User: A phenylalanine sits in a loop of this bacterial PIN domain-containing protein, among other hydrophobic residues. How does the nanobody meet that site?

Target: MMKILLDTHIAIWSVLDSEKLSDKARAIILDTDNEIYYSAASVWEITIKHMAHPEIFLFSGAHLEKGCEENGFQSLPICNKHAAELETLVRPQNAPPHKDPFDRMLLAQAKSEGMKFLTHDTLIPYYNEPFVISV

Starting nanobody: EVQLVESGGGLVQPGGSLRLSCTASGMDADMFIMGWYRQAPGNQRELAATILGTVLTEYADSVKGRFTISRDKNTVYLQMNSLKPEDTAVYYCHLKYVDEGGTPLHYWGQGTQVTVSS

Predicted complex (target, then binder):
Amino acid sequence: MMKILLDTHIAIWSVLDSEKLSDKARAIILDTDNEIYYSAASVWEITIKHMAHPEIFLFSGAHLEKGCEENGFQSLPICNKHAAELETLVRPQNAPPHKDPFDRMLLAQAKSEGMKFLTHDTLIPYYNEPFVISV
Amino acid sequence: EVQLVESGGGLVQPGGSLRLSCTASGMDADMFIMGWYRQAPGNQRELAATILGTVLTEYADSVKGRFTISRDKNTVYLQMNSLKPEDTAVYYCHLKYVDEGGTPLHYWGQGTQVTVSS
Repeated sequence: MMKILLDTHIAIWSVLDSEKLSDKARAIILDTDNEIYYSAASVWEITIKHMAHPEIFLFSGAHLEKGCEENGFQSLPICNKHAAELETLVRPQNAPPHKDPFDRMLLAQAKSEGMKFLTHDTLIPYYNEPFVISV
Repeated sequence: EVQLVESGGGLVQPGGSLRLSCTASGMDADMFIMGWYRQAPGNQRELAATILGTVLTEYADSVKGRFTISRDKNTVYLQMNSLKPEDTAVYYCHLKYVDEGGTPLHYWGQGTQVTVSS
């Protein structure tokens, strides 16, 4: 029914079955009518964080990939149309700055692919995109 | 204070099964790695299996297909099937996590003897 792209934190929390994952997010992810996706951008971001501080940031990009596969989430590669879609993302003039390139790529991918975007991030809703689901 | 409570060791014939358990308490973190290391007489302590979350498992090649690690909240289990004399060792529960201050911490259980002998 719906195609859902997970933001990076939601993907990690799903793999870990974390208490940080809200009941709303859990219900959407567990609904068998939904197709759940995770992005190469999330794997990239987590790989960088883990490589920088492996003794502190214990979760690796390989962990994310394996955990997502075992949960039945589908991988979403990054392609040229996703990168080009960044130009269409507009923030109101008075919105707080949003500089996270990985979060912007995820949003662009969801928009380009006609997916809903499941996020806990307080800055994503400022894009005012109807496909964003805050959880 | 962090505590690890182990159980489940013993003596078993070759081909038999044992199940180890380890319960962790006293840590203030929801992301932690638990697992089992083993040390046979005259050898170095070596990894047997680890788990992060409930699905992110890793196994030593020598136990793949015979041992299964699983976790329910703060308790980790090691199901050991098709046991061989070479599996005879002291098995140590291991806990690794990062505290609120960002400090990586490691804890070891007291060790549980597993003996596989006819």

Reply: That residue, target F59, and nearby L16 contact the binder's CDR1 and CDR2, while CDR3 lies against target I56 and L58. Numbering is sequential along each chain, not by an antibody scheme. All structures and binding outcomes here are computed, not measured. Each mutant is compared with the template, the best design so far.

User: Does the binder's M31D mutant lose affinity?

Reply: Yes, a large loss is predicted. M31 in CDR1 rests against target L16 and F59, and the mutant has no reliable pose. Burying a charge against those hydrophobic side chains is probably costly.

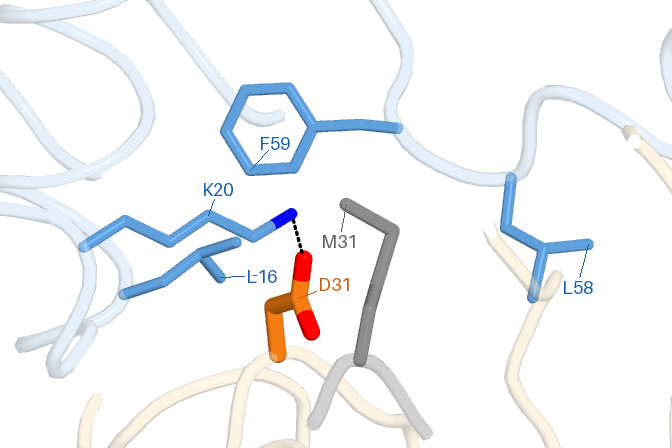
M31D near target L16, L58 and F59, with the old side chain gray, the new one orange and target residues blue. Here and below, any dashes link polar atoms that lie close in one sampled model; only those that persist from model to model count as bonds in the text.

User: Is binding lower or higher after M31A, I33Y, L56I and Y97D together?

Reply: Much lower, by prediction, with no dependable pose. The set disturbs M31, I33's contact with target L58, and CDR2's L56, which nestles among target V15, F59, H63 and K66. Y97 only grazes L58. No single mutation can be blamed.

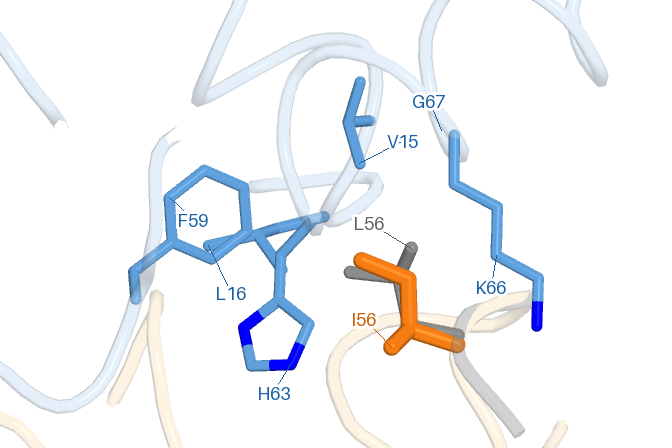
L56I near target V15, F59, H63 and K66.

User: Does L56G tend to improve or spoil binding?

Reply: It is expected to spoil it, and the pose becomes uncertain. Glycine removes the side chain lying between target V15 and H63, probably leaving a gap and loosening CDR2.

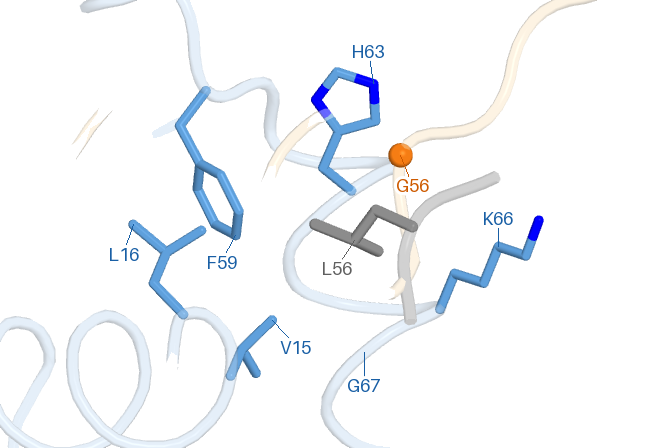
L56G near target V15, F59, H63 and K66.

User: Is binding gained or reduced with V98L?

Reply: Sharply reduced in the prediction. V98 in CDR3 touches target I56 and L58, while the mutant finds no convincing pose. Leucine is also hydrophobic, so its length or different branching may be the problem.

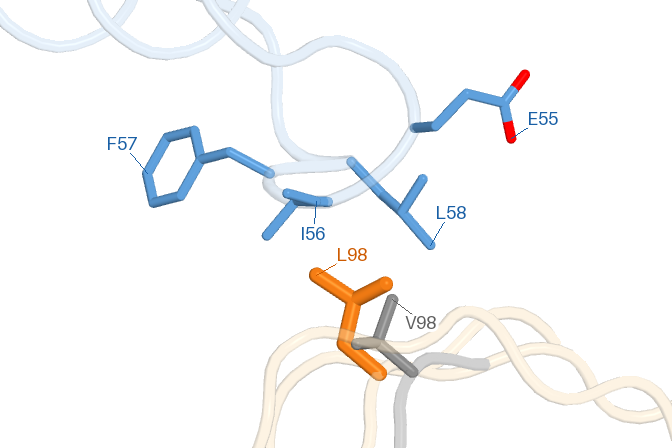
V98L near target I56 and L58.

User: Pick the word for G102M's binding: stronger or weaker?

Reply: Stronger, as modelled. G102 in CDR3 hardly reaches target I56, whereas methionine settles against it, probably burying more hydrophobic surface. This mutant becomes the template.

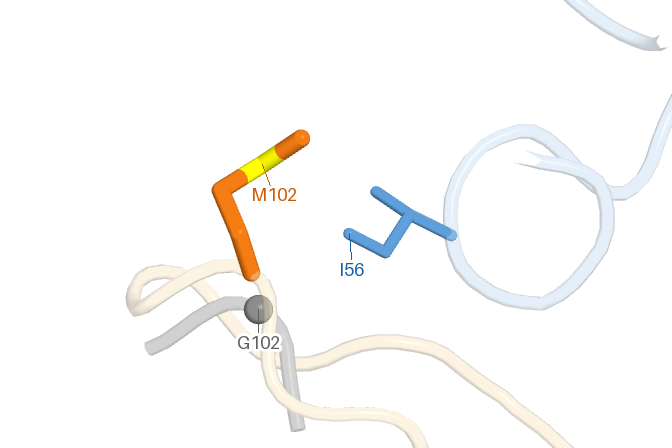
G102M beside target I56.

User: Classify L56I, T57P, K96H and L105S together: enhancing, neutral or detrimental?

Reply: Predicted to be highly detrimental, with no trustworthy pose. The set reshapes L56 and removes K96, which forms a salt bridge with target E55 and touches L58. T57 only brushes target K66 here, and L105 has no lasting contact. Their separate effects are unknown.

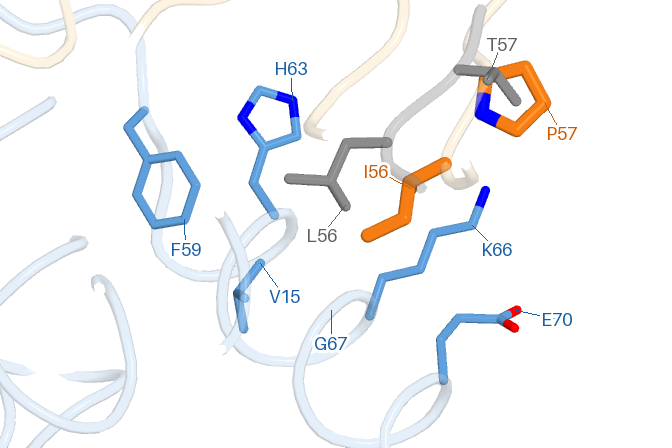
L56I and T57P near target V15, H63 and K66.

User: Does the L52F mutant lose affinity?

Reply: No, it is predicted to gain. In CDR2, phenylalanine keeps leucine's contacts with target L16, F59 and H63 and adds L58. The broader ring seems to cover this patch better, although binder L56 loses touch with F59. L52F joins G102M in the template.

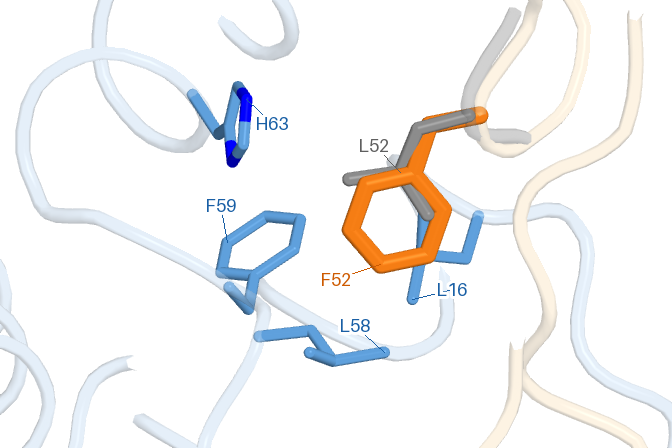
L52F among target L16, L58, F59 and H63.

User: Is binding lower or higher after M31W, F52I, L56Y and M102I?

Reply: Computed binding is far lower, and no pose is credible. Large rings replace M31, beside target L16, and L56, beside V15, while isoleucines replace both earlier gains. Crowding and lost contact are both plausible.

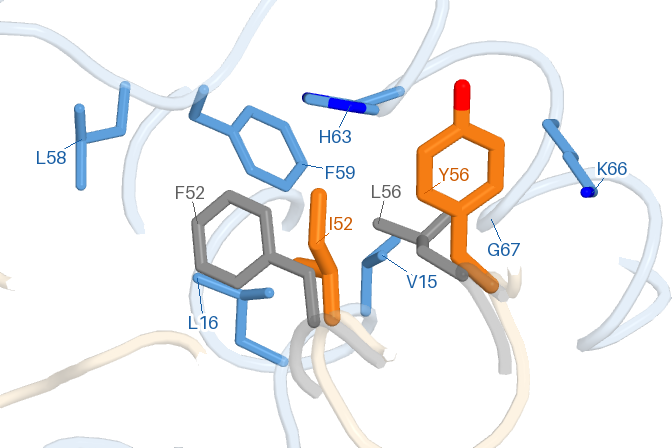
L56Y and F52I, overlaid on the template's pose, near target V15, L16, F59 and H63.

User: Does L56F improve or spoil binding?

Reply: The prediction is that it spoils it. The ring keeps target V15, H63 and K66 and adds G67, but binder T57 loses its backbone hydrogen bond to K66. In this template, the extra bulk may displace the loop.

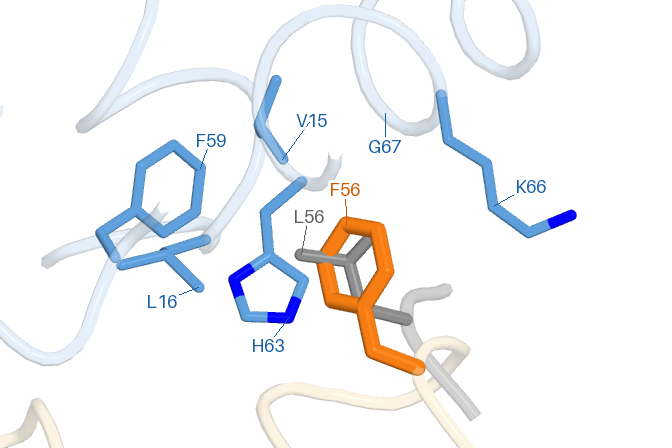
L56F near target V15, H63, K66 and G67.

User: Is binding gained or reduced with K96H?

Reply: Greatly reduced, as computed. Histidine keeps lysine's contact with target L58 and hydrogen-bonds to its backbone, but the pose shifts. Binder E58 gains a hydrogen bond to target H63, and M102 reaches H9 and F57. Meanwhile F52 leaves target L16 and L58, and V55 leaves E70, losses that apparently outweigh the gains.

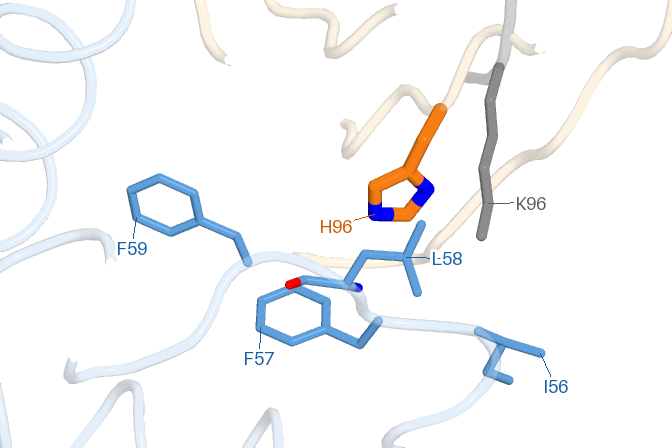
K96H near target F57, L58 and F59.

User: Stronger or weaker with D30S, T54D, V55K and L56D?

Reply: Much weaker in the model, with no settled pose. D30 had hydrogen-bonded to target S18 and the E19 backbone. The other mutations put charges into CDR2, where T54 skims target V15, V55 touches E70 and L56 meets V15, H63 and K66. Potential charge partners in E70 and K66 evidently do not rescue the set.

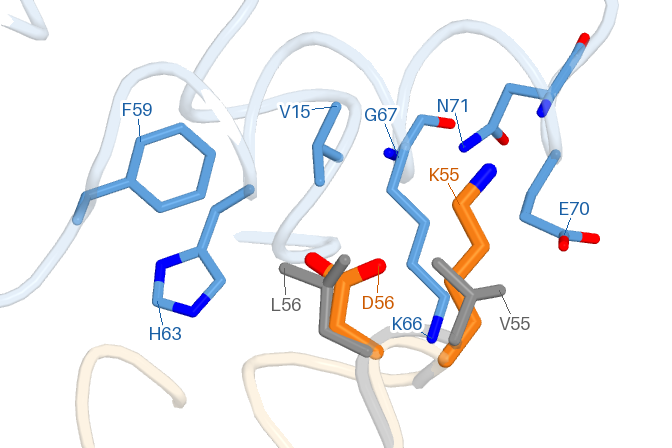
L56D and V55K, overlaid on the template's pose, near target V15, K66 and E70.

User: How would you classify L56D alone?

Reply: Strongly detrimental, by prediction, again without a reliable pose. Despite target K66 nearby, this position seems to need nonpolar contact with V15, H63 and the lysine's hydrocarbon stem.

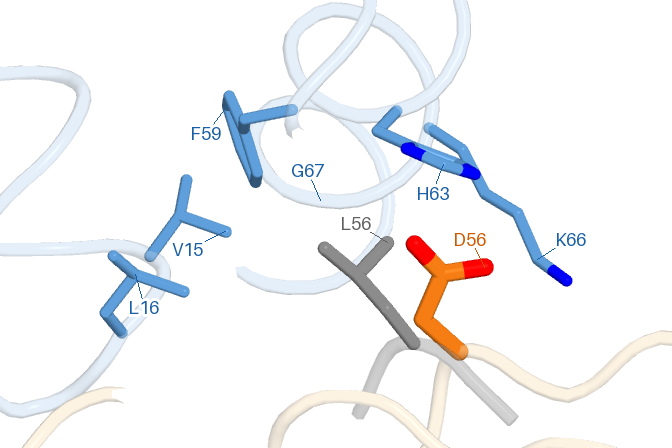
L56D near target V15, H63 and K66.

User: Does combining D30N, I33L, F52I and L56M lose affinity?

Reply: Yes, the expected loss is large and the pose unresolved. These mutations look mild, but together they alter D30's hydrogen-bonding group and the shapes facing target L58, F59 and H63.

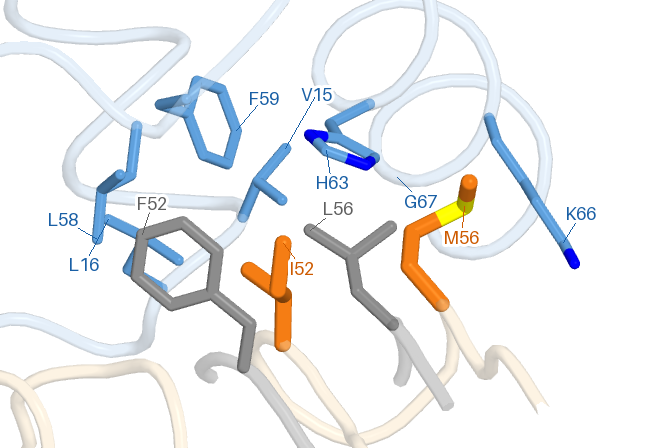
L56M and F52I near target V15, L58, F59 and H63.

User: Is binding lower or higher after F52I alone?

Reply: Lower, as predicted. Isoleucine keeps target F59 and H63 but gives up L16 and L58, probably for lack of reach. Binder M31 picks up L58, and L56 picks up F59 and G67, without making up the difference.

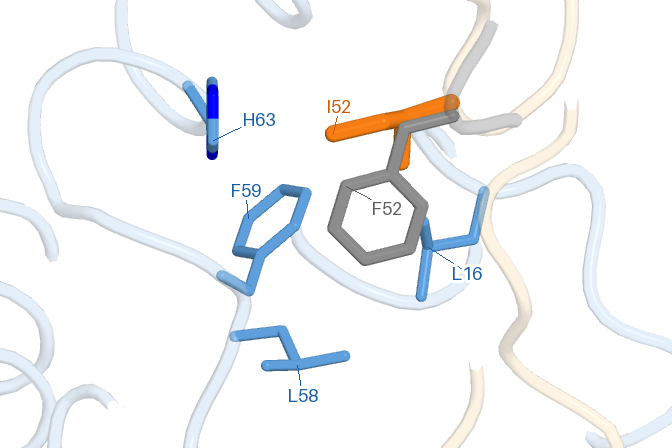
F52I among target L16, L58, F59 and H63.

User: Does I33D tend to improve or spoil binding?

Reply: It is predicted to spoil it badly, leaving no dependable pose. I33 in CDR1 leans on target L58, which offers a carboxylate nothing to pair with.

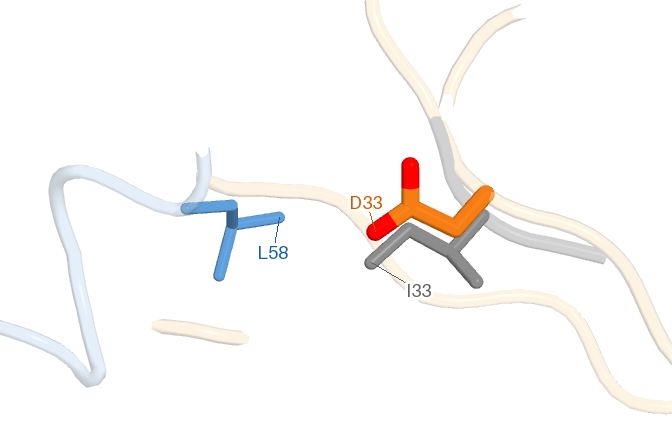
I33D, overlaid on the template's pose, beside target L58.

User: Is binding gained or reduced with Y97P?

Reply: Modelled binding is heavily reduced, and the pose is uncertain. Y97's faint contact with target L58 does not explain that. Proline may distort the base of CDR3, between K96 and V98.

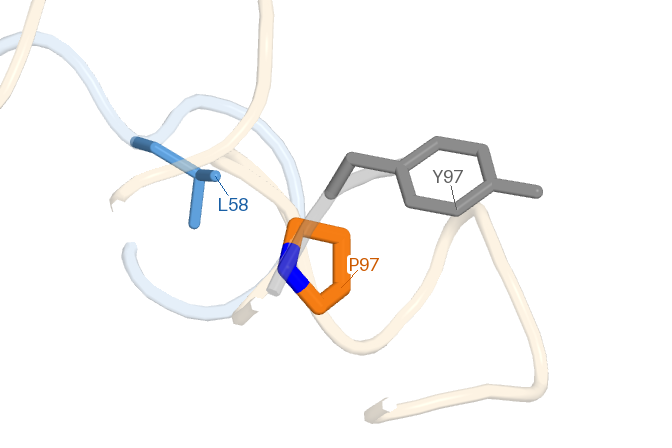
Y97P, overlaid on the template's pose, near target L58.

User: Stronger or weaker with M31I, F52M, V55I and L56F?

Reply: Stronger, by prediction, so this becomes the template. Where M31 touched just target L16, I31 also meets I12, F57, L58 and F59. M52 keeps F59 and H63 but releases L16 and L58, I55 stays against E70, and F56 adds L16 to V15, H63 and K66.

Binder D28 gains a salt bridge with target K20, and D30 moves its hydrogen bond from S18 to W13. T57's bond to K66 and V98's contact with L58 disappear. L56F was unfavorable alone, so its neighbors may now accommodate the ring, but no mutation can be credited individually.

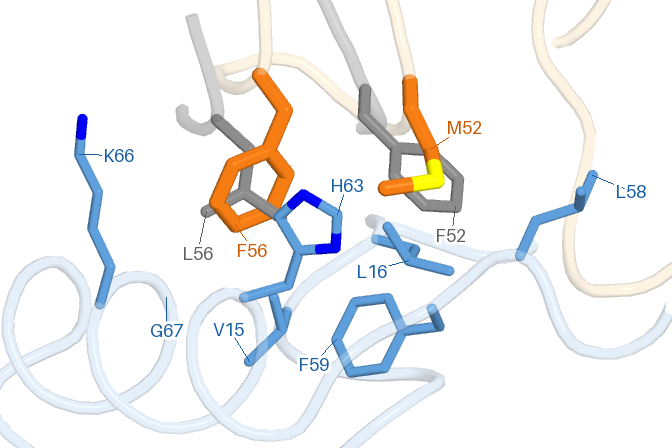
L56F and F52M near target V15, L16, F59 and H63.

User: Classify K96H on this template: enhancing, neutral or detrimental?

Reply: About neutral, as computed. Histidine touches target L58 as lysine does, and binder P104 gains contact with I56. The earlier penalty therefore seems to depend on the surrounding residues. The template keeps K96.

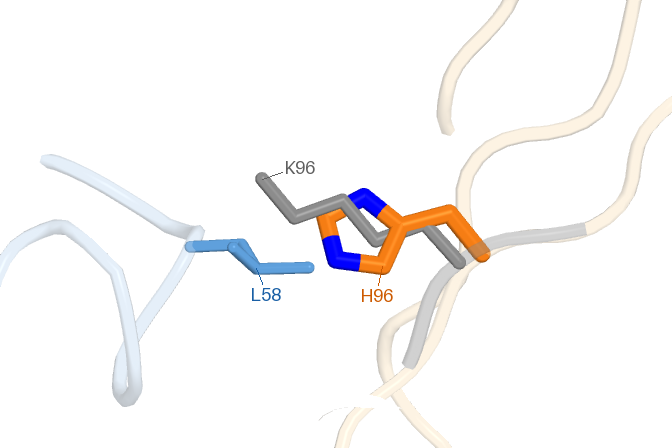
K96H beside target L58.

User: Which design is best overall?

Reply: The one carrying M31I, L52M, V55I, L56F and G102M relative to the start. Its predicted binding is far better than the starting nanobody's, with moderate confidence in the interface.

Final nanobody: EVQLVESGGGLVQPGGSLRLSCTASGMDADIFIMGWYRQAPGNQRELAATIMGTIFTEYADSVKGRFTISRDKNTVYLQMNSLKPEDTAVYYCHLKYVDEGMTPLHYWGQGTQVTVSS

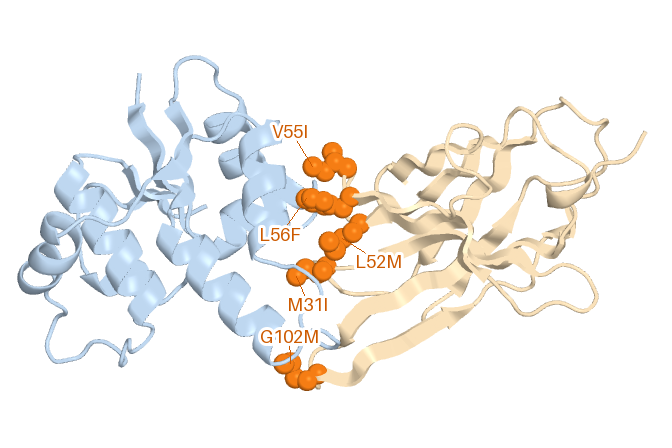
The final complex, with the target pale blue, the binder pale orange and side chains that differ from the start as orange spheres.

User: What does this target want from a binder?

Reply: The predictions favor well-fitted hydrophobic side chains over target V15, L16, I56, L58, F59 and H63. In the binder, that means isoleucine at 31 and 33, valine at 98 and methionine at 102. Positions 52 and 56 are best chosen together with 31 and 55: F52 with L56 is favored beside M31 and V55, and M52 with F56 does better beside I31 and I55.

Polar contacts line the edge of the final model: binder D28 with target K20, D30 with W13, and framework R71 with D17 and the L16 backbone. None is tested in isolation.

The predictions argue against aspartate at binder positions 31, 33 and 56, glycine at 56, isoleucine in place of F52, proline at 97 and leucine at 98. Lysine is the safer choice at 96, where histidine is at best neutral.